# Side-chain swaps in a minibinder against a sigma factor sensor

The target is a protein from Flavobacteriaceae, a sensor of an ECF-type sigma factor, and the sequence used here may be just one domain of it. Its binding site is helical, with aromatic and aliphatic side chains set among many lysines and arginines.

Target sequence: MNRLKYIIIVLLLFVSAQFYAQKPHDYDKIKSLKIAFLTERLNLSSKEAQAFWPIYNEYENNRGKLREKEHTQVYPKVKEPEKLSEKEASAVVELFLEFEQKEEDIRKDFIKKAAGVITAKKTLLLLRSEEEFKRQLIRKYHQKRGESNKNRP

Starting binder, 86 residues: MSIDEKDLDKSTTAELLKLMVAYNAYQSPYFGAGDSDDFLSYSNVFAYAKDYLKNANDEDRKAIEESGLLELLREFFGDDYDELFQ

Computed backbone of the complex, before any changes:
Amino acid sequence: MNRLKYIIIVLLLFVSAQFYAQKPHDYDKIKSLKIAFLTERLNLSSKEAQAFWPIYNEYENNRGKLREKEHTQVYPKVKEPEKLSEKEASAVVELFLEFEQKEEDIRKDFIKKAAGVITAKKTLLLLRSEEEFKRQLIRKYHQKRGESNKNRP
Amino acid sequence: MSIDEKDLDKSTTAELLKLMVAYNAYQSPYFGAGDSDDFLSYSNVFAYAKDYLKNANDEDRKAIEESGLLELLREFFGDDYDELFQ
Repeated sequence: MNRLKYIIIVLLLFVSAQFYAQKPHDYDKIKSLKIAFLTERLNLSSKEAQAFWPIYNEYENNRGKLREKEHTQVYPKVKEPEKLSEKEASAVVELFLEFEQKEEDIRKDFIKKAAGVITAKKTLLLLRSEEEFKRQLIRKYHQKRGESNKNRP
Repeated sequence: MSIDEKDLDKSTTAELLKLMVAYNAYQSPYFGAGDSDDFLSYSNVFAYAKDYLKNANDEDRKAIEESGLLELLREFFGDDYDELFQ
């Protein structure tokens, strides 16, 4: 019985992968678009790229794990603070500050490592480029929404 | 024009909305703004999705179906998904 359930789960994952191969998964697409954007903007040498991208991927992975823990341990309690005693709320505040501190530490470590392998100047370009990519994405969305509205009677 | 800008120019509204959801789910800003302060926060992406779905014409509905947008929104918004249609 458990073997059949496991086989069905594996088959569902395989079918999903085939579906995504025909129609790109948007999570993979957004990652690829961001990497292409940064690659063009940073103009990394081959040596810089070989050193930088493992550091970038480690940062993204560590941040993702921390974000998941925060969502499971903090967000449910912050969502309904009126259900907490003052003592419980105080503990949640301290936990939230702990997560903020950990996020800051991960970000600082990444920025230092990046500056060490791609230069400080390219690290500043990286930081600006991250914000610019986000702004381009939302600007394009609003542009498309505006074009759709122009076609209305 | 960069290669990623050309990709965005070719994208439908439904595809762009999927990318915005994916950005919130998987991208981390390097400067603390990843706590979702403005235009790609959880709340703002929810509002964009709700507005698009509410005002969808026939062309939009076709693009929504072809993109798989609703599947992504259900996965991302979870318990909040049904609120998009209210």

All structures and outcomes here are computational predictions, untested by experiment.

At the start, binder helix 1 lies against target L33, F37, L137 and K140. Helix 2 runs between target Y141 and Y27, and helix 3 meets target Y141, H142 and R145. Each step makes one or more swaps in the parent, meaning the best binder so far, and is judged against it.

## Step 1: F to V at position 76

Valine at this helix 5 position makes predicted binding much stronger. The phenylalanine has no lasting contact with the target, and the valine only grazes target Y27 and H71. Next door, binder E75 gains a hydrogen bond to target Y27. The valine's own contacts seem too light to explain the gain, so the smaller side chain may instead help its neighbours settle. This variant becomes the parent.

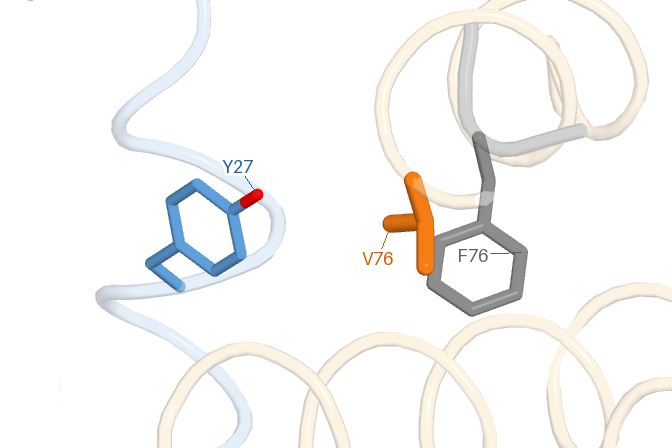
F to V at position 76 near target Y27, with the old side chain gray, the new one orange and target residues blue. Each close-up shows one of several predicted models, with close polar atoms joined by dashes; the text goes by what most predictions agree on, which may be fewer bonds.

## Step 2: S to N at position 28, L to R at position 40, Y to K at position 48

With these swaps, predicted binding is weaker, and the parent stays. N28 loses the serine's faint contact with target R63, and R40 gives up the leucine's packing against target K134 and I138. K48 still meets target Y141 and hydrogen-bonds to H142. Added positive charge may suit this basic surface poorly, but the binder also shifts as a whole, and no single swap can be blamed.

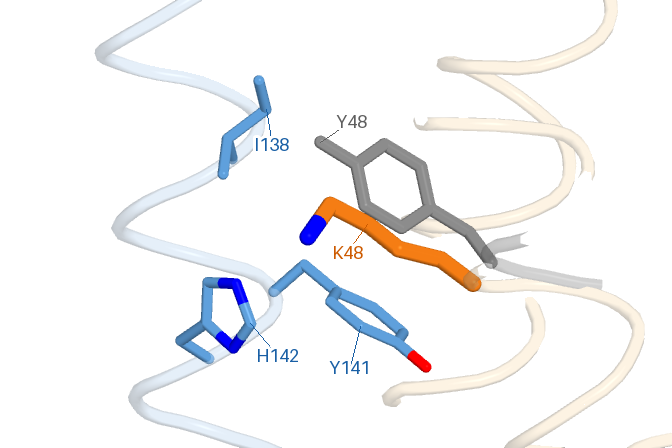
Y to K at position 48 beside target I138, Y141 and H142, with the old binder overlaid on the new pose.

## Step 3: D to E at position 7

Lengthening this helix 1 acid leaves predicted binding about the same. Where aspartate only brushes target L33, glutamate rests against it and forms a salt bridge with target K29. An exposed salt bridge often gains little over contact with water, which may apply here. The swap is not kept.

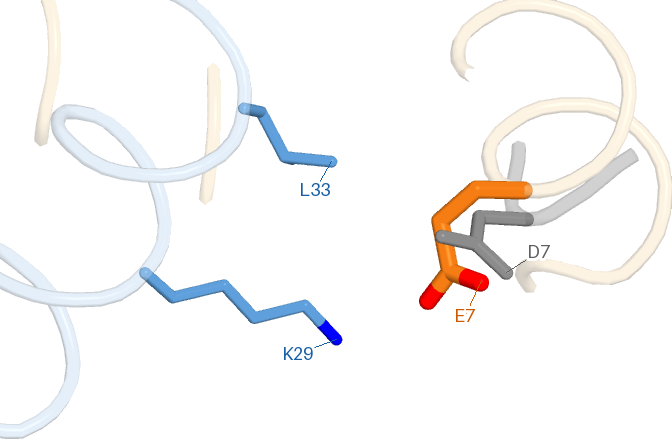
D to E at position 7, with target K29 and L33.

## Step 4: M to I at position 20, P to N at position 29

Predicted binding weakens with this pair, so both are dropped. In helix 2, I20 retains the methionine's contacts with target L137 and Y141 and adds I138. In the loop, N29 trades a light touch on target R63 for a hydrogen bond to target E103. Elsewhere, binder L19 leaves target L137, and binder E75 loses its hydrogen bond to target Y27. Branching within the helix or loss of proline's rigidity could be responsible.

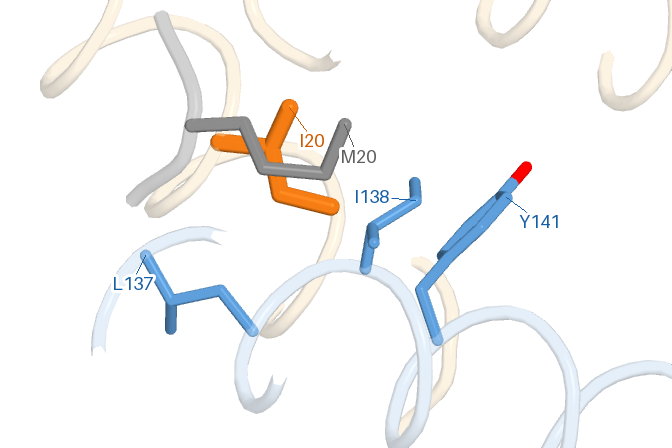
M to I at position 20, with target L137, I138 and Y141.

## Step 5: D to L at position 4, Y to L at position 26

The two leucines give stronger predicted binding. In helix 1, D4 hardly reaches target F37, whereas L4 nestles among target L33, F37, F133 and Q136. At the end of helix 2, L26 loses the tyrosine's hydrogen bond to target E60, stays against target K31 and picks up Y27. Covering a largely nonpolar patch with L4 is a plausible cause, though neither swap is tested alone. Both carry forward.

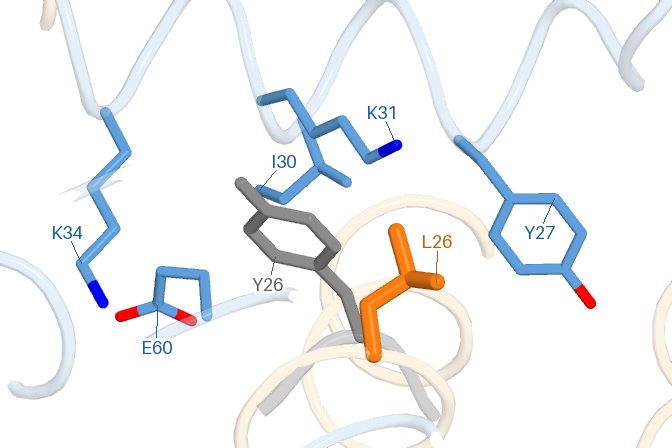
Y to L at position 26, with target Y27, I30, K31, K34 and E60.

## Step 6: E to R at position 5

Reversing this charge in helix 1 makes little difference to predicted binding. The glutamate only skims target Q136, and the arginine finds no stable partner, so both appear to lie at the margin of the interface. The parent is retained.

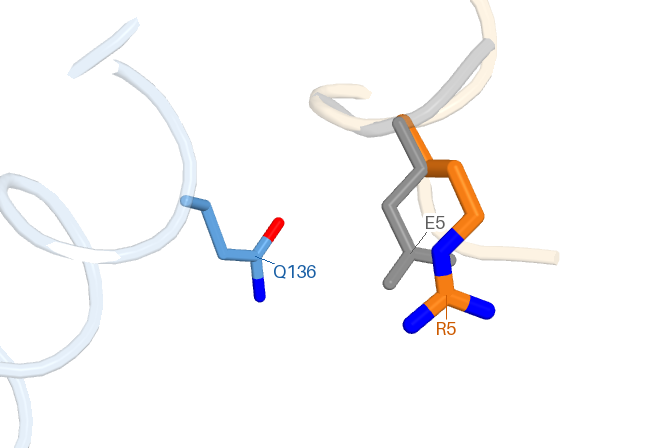
E to R at position 5, with target Q136.

## Step 7: V to M at position 76

With methionine here, predicted binding is much weaker. The valine's light contacts with target Y27 and H71 disappear, and binder L19 and M20 both come away from target L137. Since phenylalanine and methionine each fare far worse than valine, a compact side chain here probably helps seat the wider interface. V76 stays.

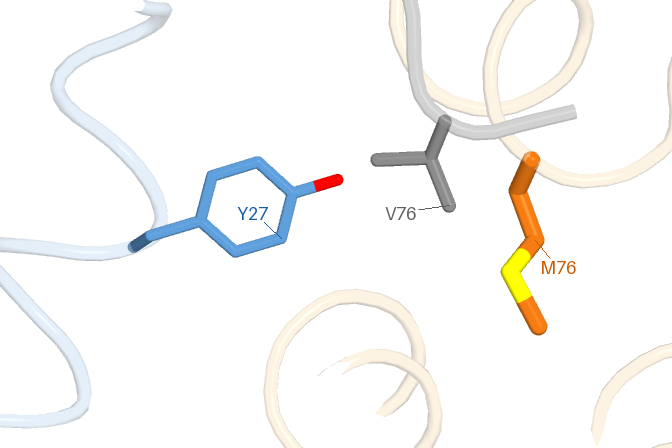
V to M at position 76, with target Y27.

## Step 8: D to E at position 9, S to G at position 28

Predicted binding is essentially unchanged by this pair. E9 keeps the aspartate's salt bridge with target K140 and its backbone hydrogen bond to target K144. G28, like serine, makes a backbone hydrogen bond to target R67. The preserved interactions fit the even result, and the parent stands.

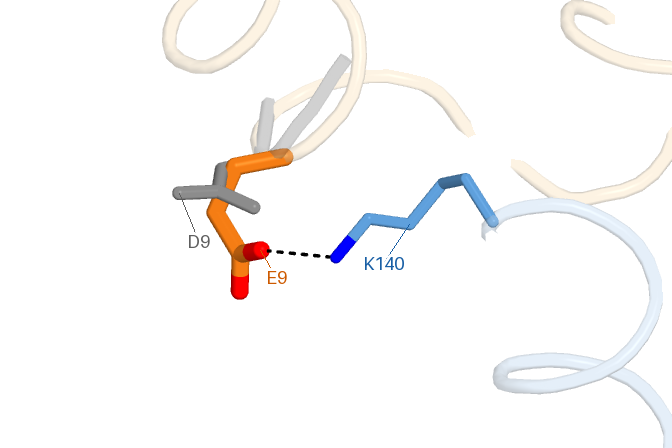
D to E at position 9, with target K140.

## Step 9: D to E at position 7, Y to P at position 30

Together these swaps hold predicted binding level. Either acid at position 7 meets target K29 and L33. In the loop, Y30 lies against target R67, E70, H71 and Y75 and hydrogen-bonds to H71, while P30 keeps only the packing with H71 and Y75. A stiffer loop might offset the lost contact. Neither swap is adopted at this step.

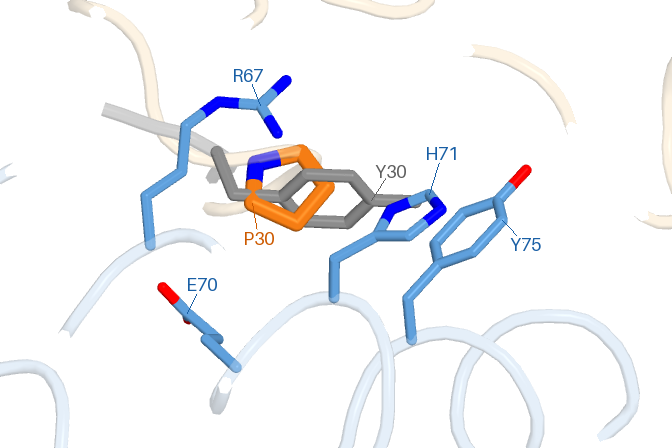
Y to P at position 30, with target R67, E70, H71 and Y75.

## Step 10: E to W at position 5, D to H at position 38

This variant has weaker predicted binding and is set aside. Unlike the marginal glutamate, W5 spreads over target L33, F37, F133, Q136, L137 and K140. However, the binder shifts, and its L4 loses target F37, F133 and Q136. In the loop, H38 forfeits the aspartate's salt bridge with target K134. The tryptophan seems to compete for a patch that leucine already covers, so much of its contact is merely a replacement.

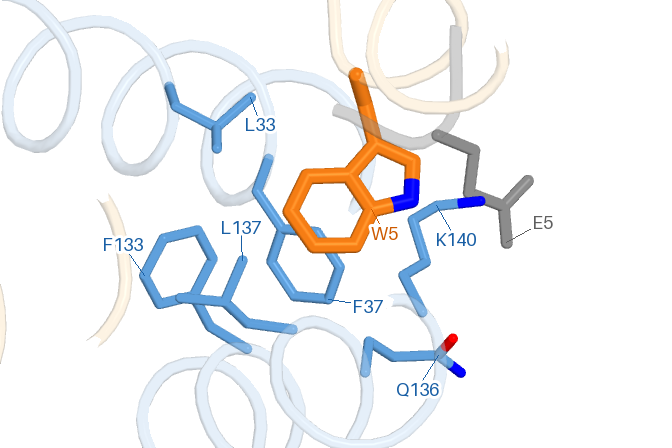
E to W at position 5 among target L33, F37, F133, Q136, L137 and K140, with the old binder overlaid on the new pose.

## Step 11: D to E at position 7

Tried alone in the current parent, this swap has no clear effect on predicted binding. Aspartate already pairs with target K29 and lies against L33, and glutamate does the same. The extra length apparently offers little, and D7 remains.

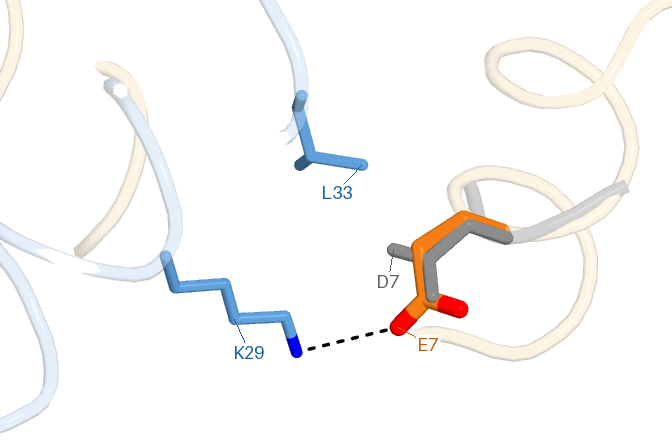
D to E at position 7, beside target K29 and L33.

## Step 12: F to M at position 31, Y to F at position 48, D to S at position 60

Predicted binding comes out weaker, and none of these swaps is kept. The loop's F31 sits against target Y75, V78 and F96, but M31 makes no lasting contact. F48 preserves the tyrosine's interactions with target Y141 and H142, and S60 loses only glancing contacts with target S148 and R152. Removing the ring from a hydrophobic patch is the likeliest cause, although it is not isolated.

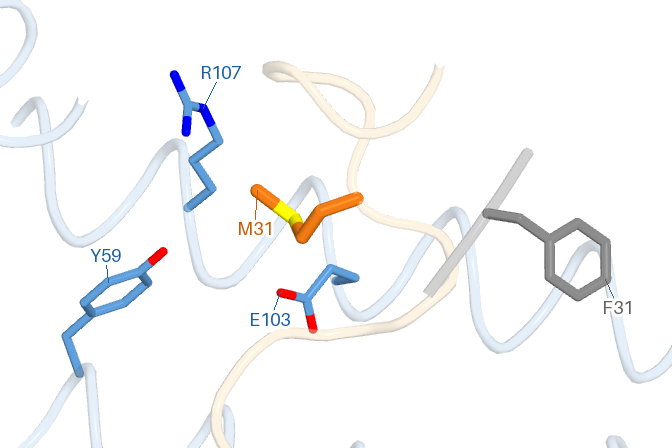
F to M at position 31 with target Y59, E103 and R107, the old binder overlaid on the new pose.

## Step 13: L to E at position 16, F to H at position 31, Y to S at position 42

These more polar residues weaken predicted binding, leaving the parent in place. E16 stays against target K140 and Y141 but loses K144. H31 fails to hold target Y75, V78 and F96 as phenylalanine does, and S42 in helix 3 loses the tyrosine's packing with target H71 and Y75. Every swap removes nonpolar contact, so each may contribute.

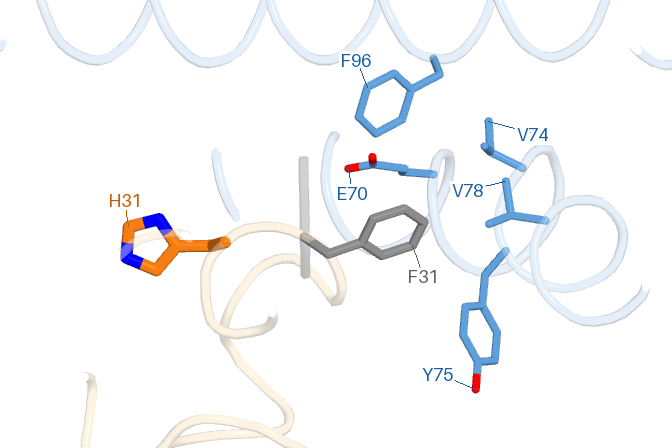
F to H at position 31, with target E70, V74, Y75, V78 and F96.

## Step 14: N to D at position 24, L to M at position 26

After these helix 2 swaps, predicted binding is far weaker. N24 hydrogen-bonds to target R67 through both backbone and side chain, while D24 scarcely reaches it despite its complementary charge. M26 keeps target Y27 but exchanges K31 for I30, and binder Q27 loses its hydrogen bond to target K34. Hydrogen-bond geometry may matter more than charge at position 24, though the methionine could share the cost. Both are discarded.

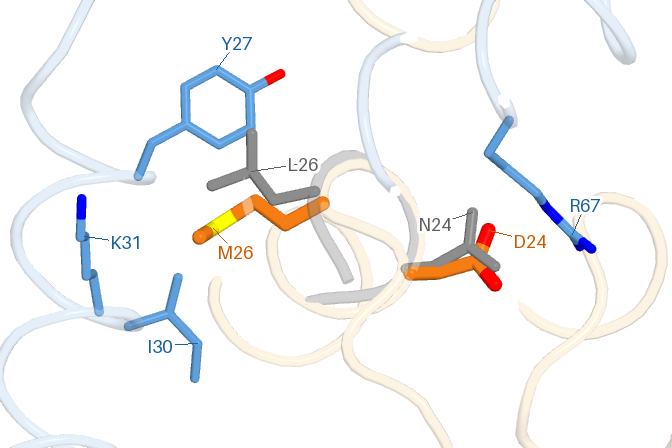
L to M at position 26 and N to D at position 24, with target Y27, I30, K31 and R67.

## Step 15: D to E at position 9, S to G at position 28, Y to P at position 30

In combination, these swaps make predicted binding stronger, and all three enter the parent. E9 maintains the links to target K140 and K144, and G28 the link to target R67. P30 lies against target R67, E70 and H71, giving up Y75 and replacing the tyrosine's hydrogen bond to H71 with a backbone one. Binder Q27 gains packing with target R63.

The same swaps bring no gain when split between steps 8 and 9. Flexible glycine and rigid proline may together shape a better-fitting loop, but the contacts do not settle this, and a role for E9 cannot be excluded.

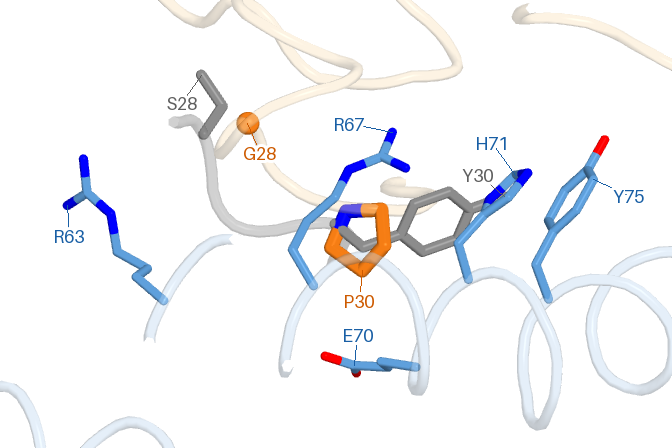
Y to P at position 30 and S to G at position 28, with target R63, R67, E70, H71 and Y75.

## Step 16: N to Y at position 24, G to W at position 28

Predicted binding is much weaker with these aromatic residues, and the parent stays. W28 keeps the backbone hydrogen bond to target R67 and adds packing against target R67, E68 and H71. Y24, however, loses the asparagine's hydrogen bonds to target R67 and finds no substitute. As in step 14, this suggests that N24 matters, although tryptophan might also strain the loop.

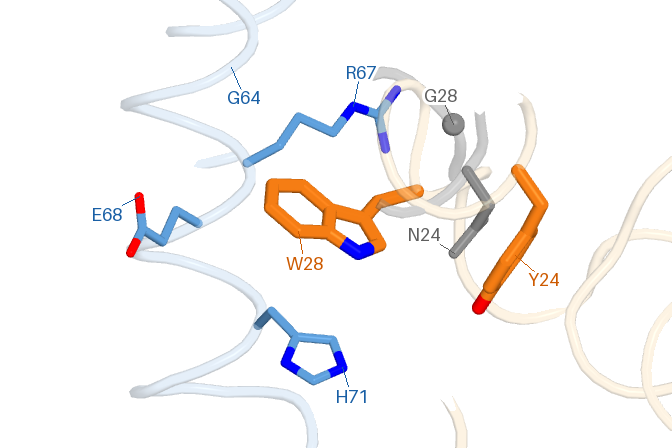
G to W at position 28 and N to Y at position 24, with target G64, R67, E68 and H71.

## Step 17: Y to Q at position 42

Glutamine here gives weaker predicted binding. The tyrosine rests against target H71 and Y75, whereas glutamine only brushes Y75, and binder P30 also loses its hold on target H71. This lone swap shows that Y42 contributes, probably through both its own packing and support for the loop. Tyrosine is retained.

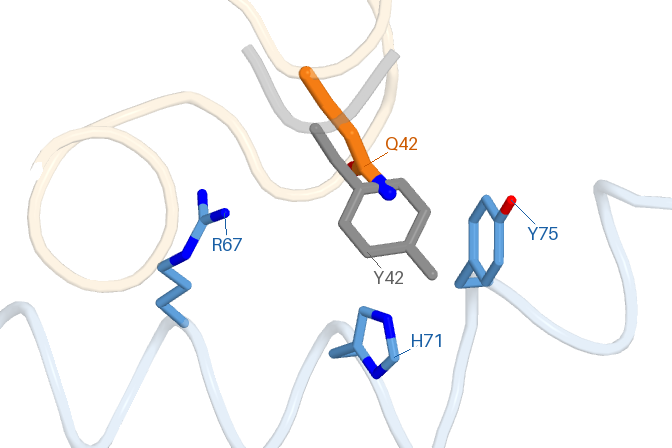
Y to Q at position 42, with target R67, H71 and Y75.

## Step 18: L to Y at position 16, L to Q at position 26, D to E at position 38

The result of these swaps is much weaker predicted binding, and none carries forward. Y16 keeps the leucine's partners and adds packing with target L137, plus a hydrogen bond to its backbone. Q26 loses target K31, while either acid at position 38 only grazes target I138. In helix 1, binder L4, L8 and E9 lose interactions with target L33, L137 and K140, respectively. The larger ring may crowd that helix, and the polar Q26 may add to the cost.

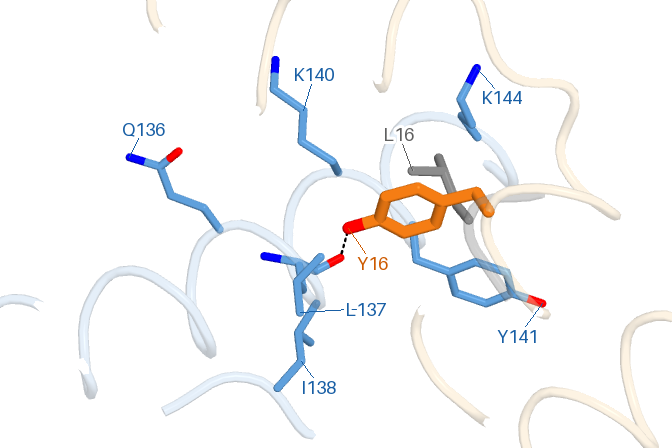
L to Y at position 16, with target Q136, L137, I138, K140, Y141 and K144.

## Step 19: I to Y at position 3

Tyrosine near the start of helix 1 leaves predicted binding much as it is. Its ring meets target L33 and A36, replacing the isoleucine's packing against target E40, while the backbone hydrogen bond to E40 persists. The trade appears even, and the parent keeps I3.

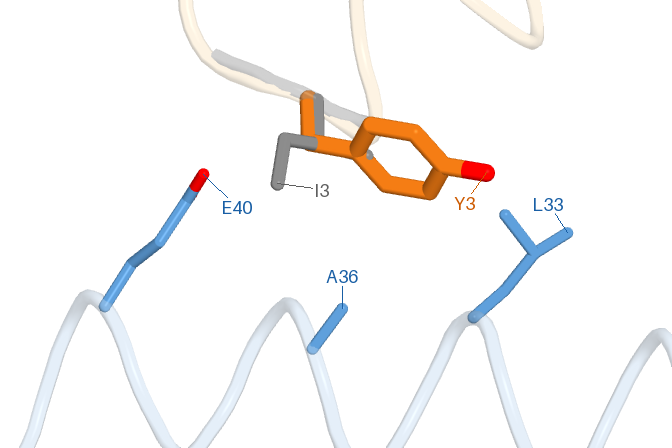
I to Y at position 3, with target L33, A36 and E40.

## The resulting binder

The best design is the one from step 15, with far stronger predicted binding than the start. It carries V76 from step 1, L4 and L26 from step 5, and E9, G28 and P30 from step 15.

Final sequence: MSILEKDLEKSTTAELLKLMVAYNALQGPPFGAGDSDDFLSYSNVFAYAKDYLKNANDEDRKAIEESGLLELLREVFGDDYDELFQ

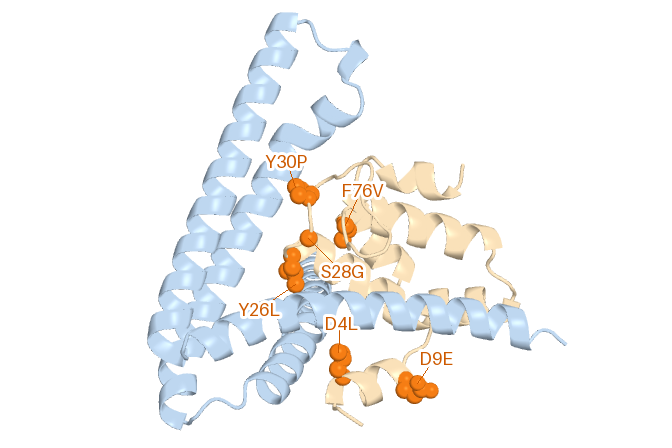
The whole final complex, with the target pale blue, the binder pale orange and side chains that differ from the start as orange spheres.

## What this target wants from a binder

The predictions favor nonpolar side chains sized to fit separate patches. Binder L4 covers target L33, F37 and F133. Binder L16, L19, M20 and Y23 line the surface that includes target I30, L137 and Y141, and binder L26 meets target Y27 and K31. Aromatic rings appear preferred at positions 31 and 42, around target Y75, and position 48 sets another against target Y141 and H142. At position 76, compact valine is strongly favored despite making little direct contact.

Among polar interactions, the predictions favor asparagine at position 24 for hydrogen bonding to target R67, followed by a loop with G28 and P30 together. The best design also places acids at positions 9, 51, 80 and 83, facing target K140, R145 and K79. Positions 3 and 7 tolerate the alternatives tried.

The modelled results argue against larger residues at position 76 and against removing the ring at position 42. Less directly, because the swaps come in groups, they argue against replacing N24 or F31, adding positive charge at positions 40 and 48, and putting bulky rings at positions 5, 16 or 28. A new contact is best judged alongside the contacts it displaces.